# Nanobody substitutions against a VapC family toxin

The target is a type II toxin-antitoxin system VapC family toxin from Spirochaetaceae.

Target sequence: MKYLFDTDSISTLLRSRPPRGLVDRISSVPASDQFISTITILEITYGAYKSPIPHKYLDFLERVVLPRVRVLDFDETAARMAGRIRADREREGRPIAPFDLQIAGIARANGCIVVTGNTRHFEGIAGLETENWIR

Starting nanobody, numbered sequentially along the chain: EVQLVESGGGLVQPGGSLRLSCAASGRTSSLFYMGWFRQAPGQEREFVALILLLFGDTDYSDSAKGRFTISRDNAKNTVYLQMNSLKPEDTGVYFCAALNAGPDFGWYWGQGTQVTVSS

Folding the sequences together gives this model.
Amino acid sequence: MKYLFDTDSISTLLRSRPPRGLVDRISSVPASDQFISTITILEITYGAYKSPIPHKYLDFLERVVLPRVRVLDFDETAARMAGRIRADREREGRPIAPFDLQIAGIARANGCIVVTGNTRHFEGIAGLETENWIR
Amino acid sequence: EVQLVESGGGLVQPGGSLRLSCAASGRTSSLFYMGWFRQAPGQEREFVALILLLFGDTDYSDSAKGRFTISRDNAKNTVYLQMNSLKPEDTGVYFCAALNAGPDFGWYWGQGTQVTVSS
């Protein structure tokens, strides 16, 4: 089973007492099956350079996240899947936020389960499963 | 493997103070958090204090806040818990814990040190 963390899920390791469930699940899954997207790299980098202490967040990425997980790109296959997801969601009157859309496209393209605290954001996307490891 | 060795426990009167130490050895390069949990007889292990080793950010349980202070010496791979204004309900075995962020991700635990607060 391949798992793609959204930004908030993986960032929980930094911002609060790590939830027992999150730590237990990360420990139980092989590192080769744990992923983040380039969207998460974008979001952490953005947050770092908005912060008065950018090194805290950049070092979290470099020393905690990247040594454990593999990175997936928003490539052509992911973009094609994201385009279809966007069209379907707009037709349903349920638009999806741009970063969630890109994460969904990446997850579909790579056969990943999305690990998120906001499972409602991804609800009803065909061929996409979600899990919440935070609670 | 990471090994954690606690010291500094003992018997103290209510209102007293103790300083616990925890030295980490072995594969310490990827340690991300260190901290303290405690367990009273017949109780579940409960969170006391945690420090982010890289930047010194701290977190405390409600019962520890204002009375306990966690600190670190990264050169010695050691964390300390200064416990002030001790109460009988603070009695228990205090375990050092460390979260390893690297390939051996997970919590590592010490053997524990007894703290007894009684008059």
């Amino acid at each position: 089973m391949k798992y793609l963390f959204d930004t908030d899920s993986i960032s929980t390791l930094l911002r609060s007492r790590p939830p027992r469930g999150l730590v237990d699940r990360i420990s139980s899954v092989p590192a080769s099956d744990q992923f983040i997207s380039t969207i998460t790299i974008l979001e952490i980098t953005y947050g770092a350079y908005k912060s008065p202490i950018p090194h805290k967040y950049l070092d979290f990425l470099e020393r905690v996240v990247l040594p454990r997980v593999r990175v997936l790109d928003f490539d052509e296959t992911a973009a094609r899947m994201a385009g279809r997801i966007r069209a379907d969601r707009e037709r349903e009157g349920r638009p999806i936020a741009p970063f969630d859309l890109q994460i969904a496209g990446i997850a579909r393209a790579n056969g990943c389960i999305v690990v998120t605290g906001n499972t409602r954001h991804f609800e009803g996307i065909a061929g996409l499963e979600t899990e919440n490891w935070i609670r | 493997e990471v090994q954690l060795v606690e010291s500094g426990g003992g018997l103290v009167q209510p209102g007293g103070s103790l300083r616990l130490s925890c030295a980490a050895s072995g594969r310490t390069s990827s340690l991300f958090y260190m901290g303290w949990f405690r367990q009273a007889p017949g109780q579940e292990r409960e969170f006391v204090a945690l420090i982010l080793l890289l930047f010194g950010d701290t977190d405390y349980s409600d019962s520890a806040k204002g009375r306990f202070t966690i600190s670190r010496d990264n050169a010695k791979n050691t964390v300390y818990l200064q416990m002030n204004s001790l109460k009988p309900e603070d009695t228990g075995v205090y375990f050092c814990a460390a979260l390893n962020a690297g390939p051996d991700f997970g919590w590592y635990w010490g053997q524990g040190t007894q703290v007894t607060v009684s008059s």

All structures and binding effects here are predictions, and none comes from measurement.

## The binder loops around target V64

The first variant combines F32I and A101G. Binder F32, in CDR1, rests against target L13, L14, F60 and V64, while A101, in CDR3, touches V64. Compared with the starting design, the pair produces looser predicted binding. No reliable bound structure emerges. Both substitutions shrink side chains at one hydrophobic patch, but their effects cannot be separated here.

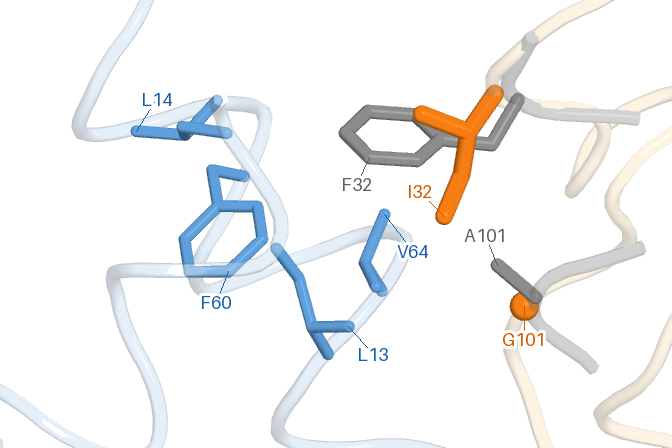
F32I and A101G near target L13, L14, F60 and V64, with old side chains gray, new ones orange and target residues blue. Here and below, any dashes link polar atoms that lie close in one sampled model; the text counts only contacts that most of the models share.

Next come L54Q, in CDR2, where the leucine lies against target R63, and A101F, at the V64 contact. They are expected to weaken binding. The placement is again uncertain; either a polar amide replacing leucine or a ring replacing a methyl group could be responsible.

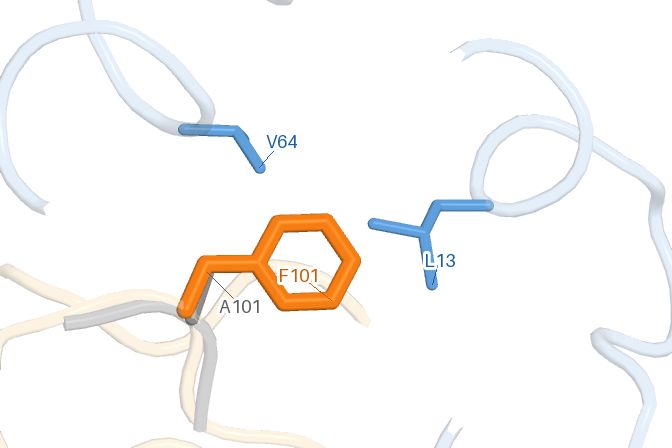
A101F beside target L13 and V64.

F32R and L54I alter the binder's contacts with the hydrophobic patch and target R63, respectively. Binding-wise, this variant is predicted to be impaired. Its position on the target is unresolved. Burying a charge among nonpolar residues is usually costly, though isoleucine's branching may also matter. The starting sequence remains the working design.

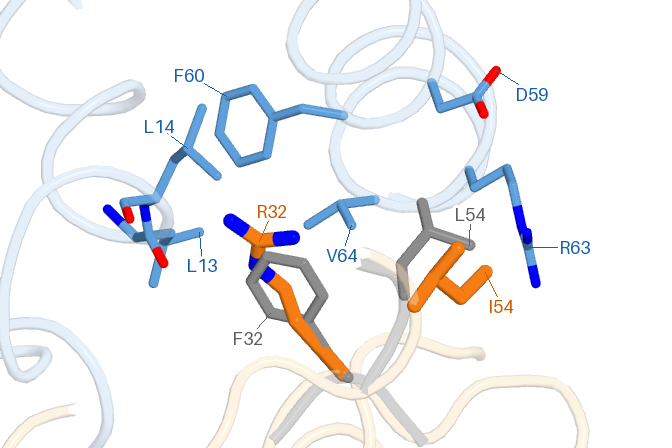
F32R and L54I, laid onto the earlier pose, near target L13, L14, F60, R63 and V64.

A101G alone removes the methyl group touching target V64. Relative to the working design, it seems to favor complex formation strongly in the prediction, and it is carried forward. Glycine only grazes V64, but binder S30 gains a hydrogen bond to the target R63 backbone, and binder Y33 and L50 gain contacts with target L13 and R17. Some interactions disappear, including binder D57's salt bridge to target K56. Extra room or flexibility probably lets the nanobody settle differently. This also implicates F32I in the first variant's result.

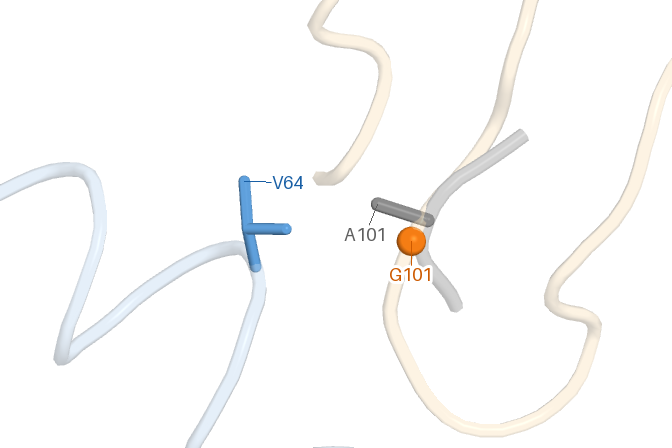
A101G beside target V64.

S30Y and G101M replace the serine bonded to the target R63 backbone and the glycine skimming V64. Together they produce much looser predicted binding. The model offers no dependable arrangement. Both add bulk where space may be scarce, and either could account for the loss.

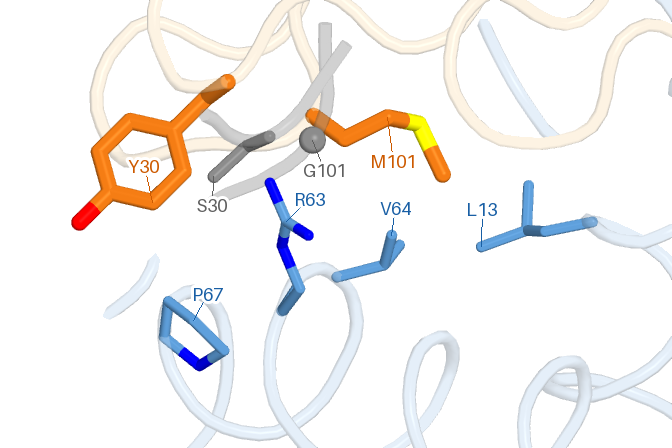
S30Y and G101M near target L13, R63, V64 and P67.

## The target's L13–P18 segment

Y33F and L52R follow. Binder Y33 hydrogen-bonds to the backbone of target L13 and R15 and touches L13 and P18; binder L52 meets target L14. The pair is expected to weaken binding greatly. New contacts cannot be assigned with confidence, but phenylalanine lacks the hydrogen-bonding hydroxyl, and arginine brings charge to a nonpolar contact. Either might hurt.

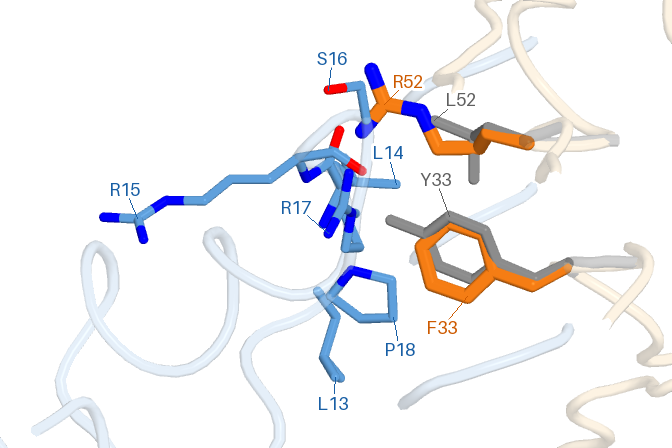
Y33F and L52R, laid onto the earlier pose, along target L13 through P18.

## CDR3 and the target helices

G102Y changes a glycine whose backbone hydrogen-bonds to that of target V64. Binding-wise, the variant is predicted to be severely impaired. It has no trustworthy docked structure. Such close backbone approach probably leaves no room for a ring, or needs a conformation that glycine adopts more easily.

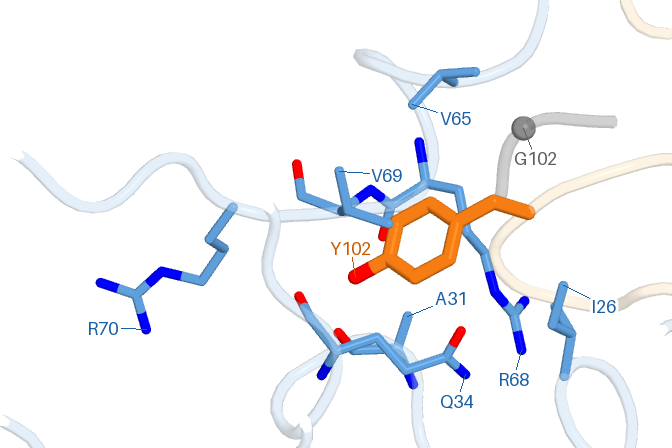
G102Y, laid onto the earlier pose, near target I26, V65, R68 and V69.

P103F and F105M come together. Binder P103 touches target P67 and hydrogen-bonds through its backbone to R68, while F105 nestles among target L13, V23, I26, S27 and R68. The modelled pair seems to disfavor complex formation strongly. Where it would sit is unclear. Losing proline's rigidity or phenylalanine's broad face could each unsettle the loop, so A101G is still the only substitution retained.

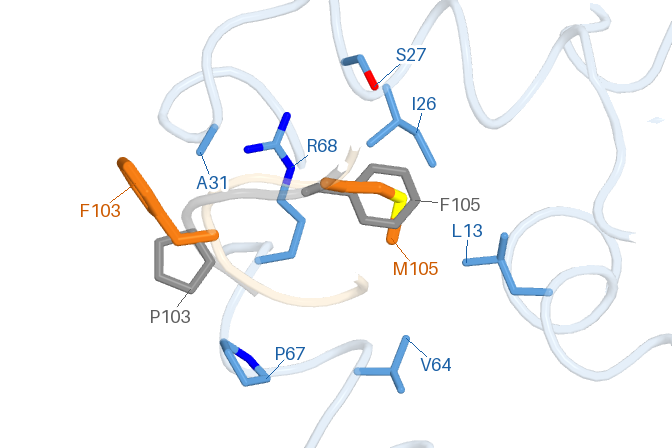
P103F and F105M near target L13, I26, S27, P67 and R68.

## Around target K56 and the L13–P18 segment

The next variant pairs L54M with F55D. In the working design, binder L54 touches target D59 and F60 and makes a backbone hydrogen bond to K56; F55 lies against target L14, I53, K56 and Y57. The pair produces tighter predicted binding and is kept. M54 contacts K56 and F60, D55 forms a salt bridge with K56, and binder R72 no longer sits near that like-charged lysine. Better charge matching may outweigh the lost aromatic contacts, although methionine's share is unknown.

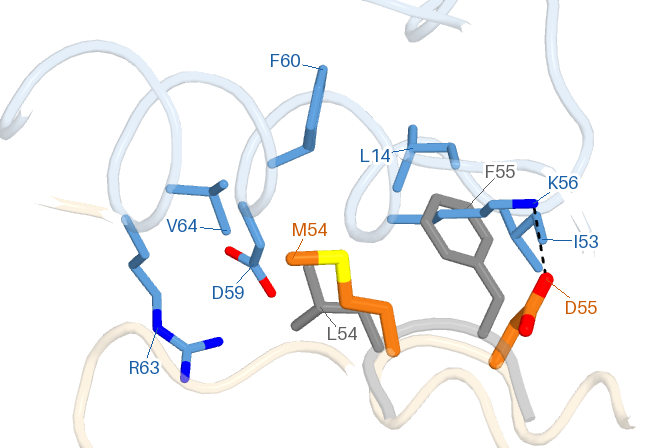
L54M and F55D near target L14, I53, K56, D59 and F60.

Y33R and M54F replace the tyrosine bonded to the target L13 and R15 backbone and the methionine against K56 and F60. They are expected to improve binding, and both join the working design. R33 hydrogen-bonds to the backbone of target L13, L14, R15 and S16. Arginine's multiple donors plausibly suit the carbonyls exposed where this helix ends. F54 spreads across target K56, D59, F60, R63 and V64, with a backbone hydrogen bond to H55. Either substitution, or both, could supply the gain.

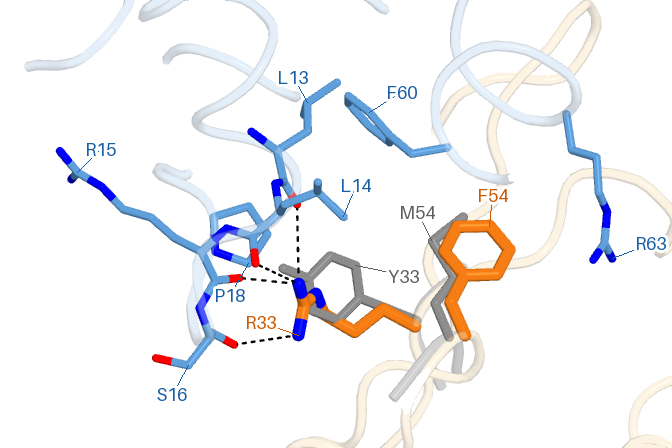
Y33R and M54F near target L13 through S16, P18, F60 and R63.

## CDR1 beside target R63

S29K changes a binder residue that holds target R63 through a backbone hydrogen bond. Binding-wise, the variant is predicted to be essentially unchanged, and it is not kept. The bond persists, as one might expect of an interaction that needs no particular side chain.

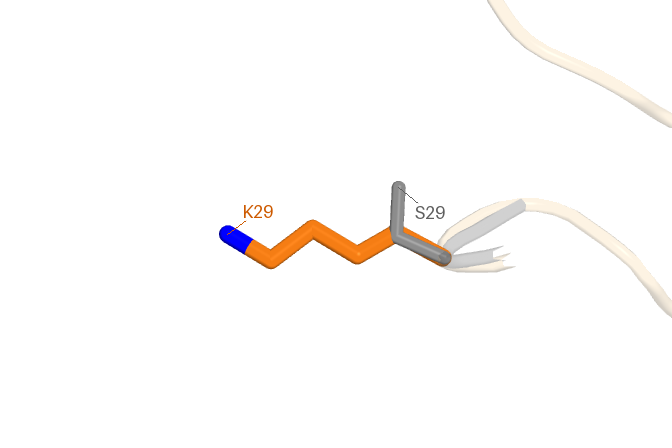
S29K, with no target residue close enough to be drawn.

S29F puts a ring at the same backbone-bonded position. In the model it seems to leave complex formation about as it was, so serine stays. The hydrogen bond survives and the ring leans on target R63, but this presumably peripheral contact adds little.

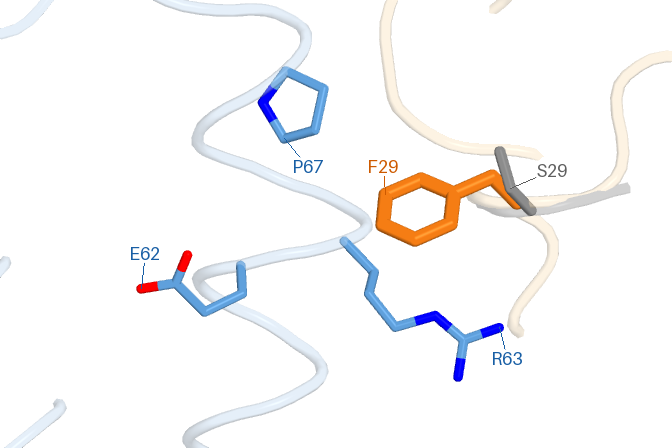
S29F near target E62, R63 and P67.

## Between target L14 and K56

L52Y replaces a binder leucine touching target L14 and K56. It produces tighter predicted binding and is carried forward. Tyrosine keeps both contacts and adds a hydrogen bond to the K56 backbone, so it likely suits a site with both nonpolar surface and a polar partner. Binder D59 also gains a hydrogen bond to target S16. The improvement comes even though binder D55 loses its salt bridge, suggesting that this bridge is dispensable.

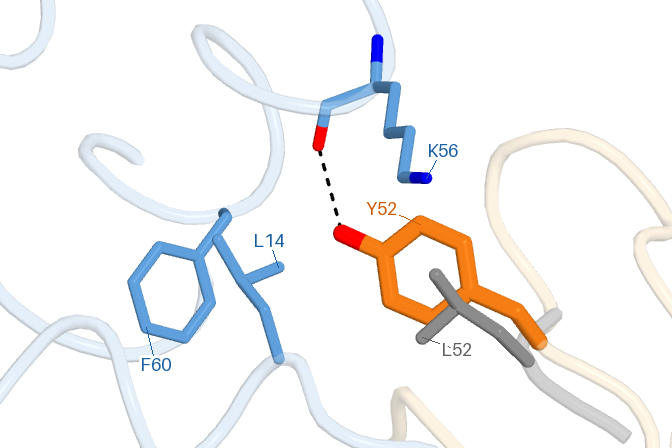
L52Y among target L14, K56 and F60.

## Target V23 and S27

G106L enlarges a CDR3 glycine that only brushes target V23 and S27. It is expected to weaken binding greatly. Leucine makes scant contact with S27, and neighboring binder F105 stops resting against that residue, though a few contacts appear elsewhere. These shifts hardly explain so large a loss; the loop's shape may depend on glycine.

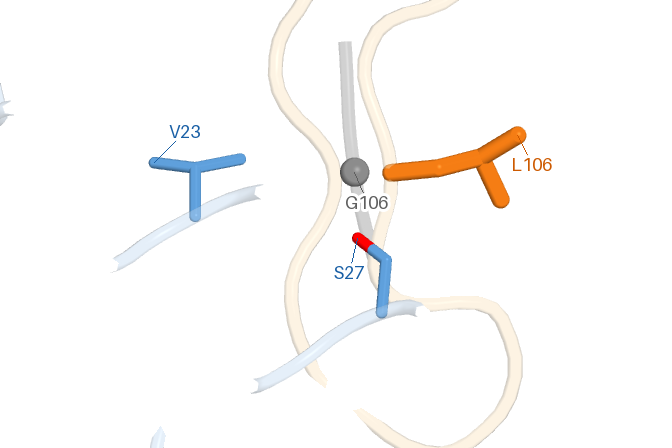
G106L near target V23 and S27.

## CDR1 at target L13

F32L and R33Y change the ring now touching target L13 and V64 and the arginine bonded to the backbone of L14, R15 and S16. Binding-wise, this variant is predicted to be heavily impaired, and neither is kept. L32 still contacts L13 and V64 and adds F60, while Y33 bonds to the backbone of L13, L14 and R15. The interactions of position 33 with target S16 vanish, as does binder F105's hydrogen bond to target S27. A poorer fit is plausible, but the contacts do not single out either substitution.

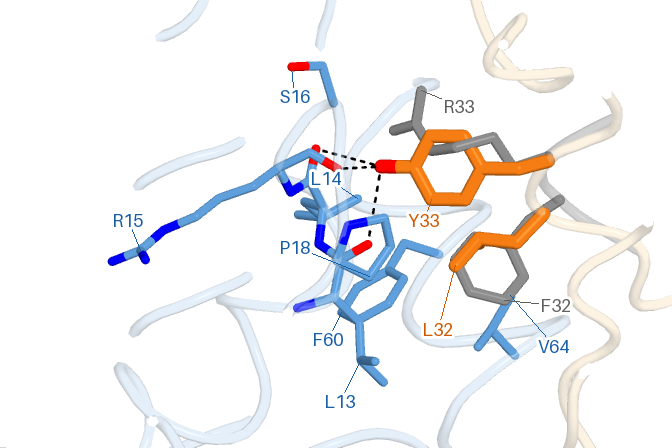
F32L and R33Y near target L13 through S16, F60 and V64.

## What the target wants

The best design carries Y33R, L52Y, L54F, F55D and A101G. It has a confidently modelled interface and is predicted to bind far better than the start.

Final sequence: EVQLVESGGGLVQPGGSLRLSCAASGRTSSLFRMGWFRQAPGQEREFVALIYLFDGDTDYSDSAKGRFTISRDNAKNTVYLQMNSLKPEDTGVYFCAALNGGPDFGWYWGQGTQVTVSS

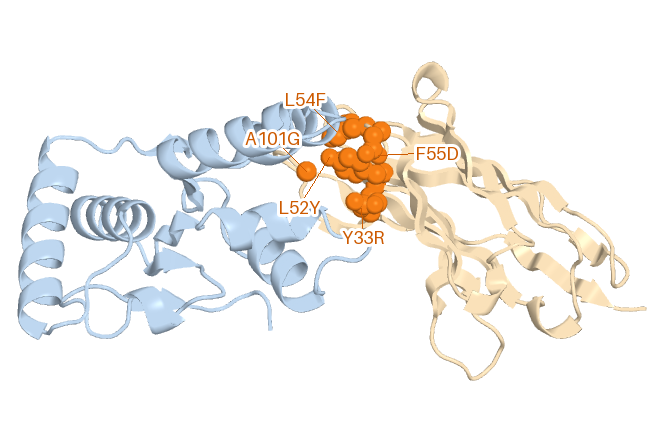
The final complex, target pale blue and binder pale orange, with side chains that differ from the start as orange spheres.

The predictions favor aromatic binder residues on the target's nonpolar surfaces: F32 against L13 and V64, F54 over F60 and V64, F105 among L13, V23 and I26, and W107 on V23. They also favor hydrogen bonds to the target backbone, from binder S30 to R63, R33 to L14–S16, and Y52 to K56. Acidic binder residues sit beside basic target ones, D55 by K56 and D59 bridging to R17. Support for R33, F54 and D55 comes only from paired substitutions, and W107 and D59 are never varied.

In CDR3, the predictions favor glycine at 101, 102 and 106, with G102 and P103 holding target V64 and R68 through backbone bonds. Binder position 29 tolerates very different side chains without predicted gain. The changes to avoid are added bulk at those glycines and, more tentatively, loss of the rings at 32 and 105 or of hydrogen-bond donors at 33.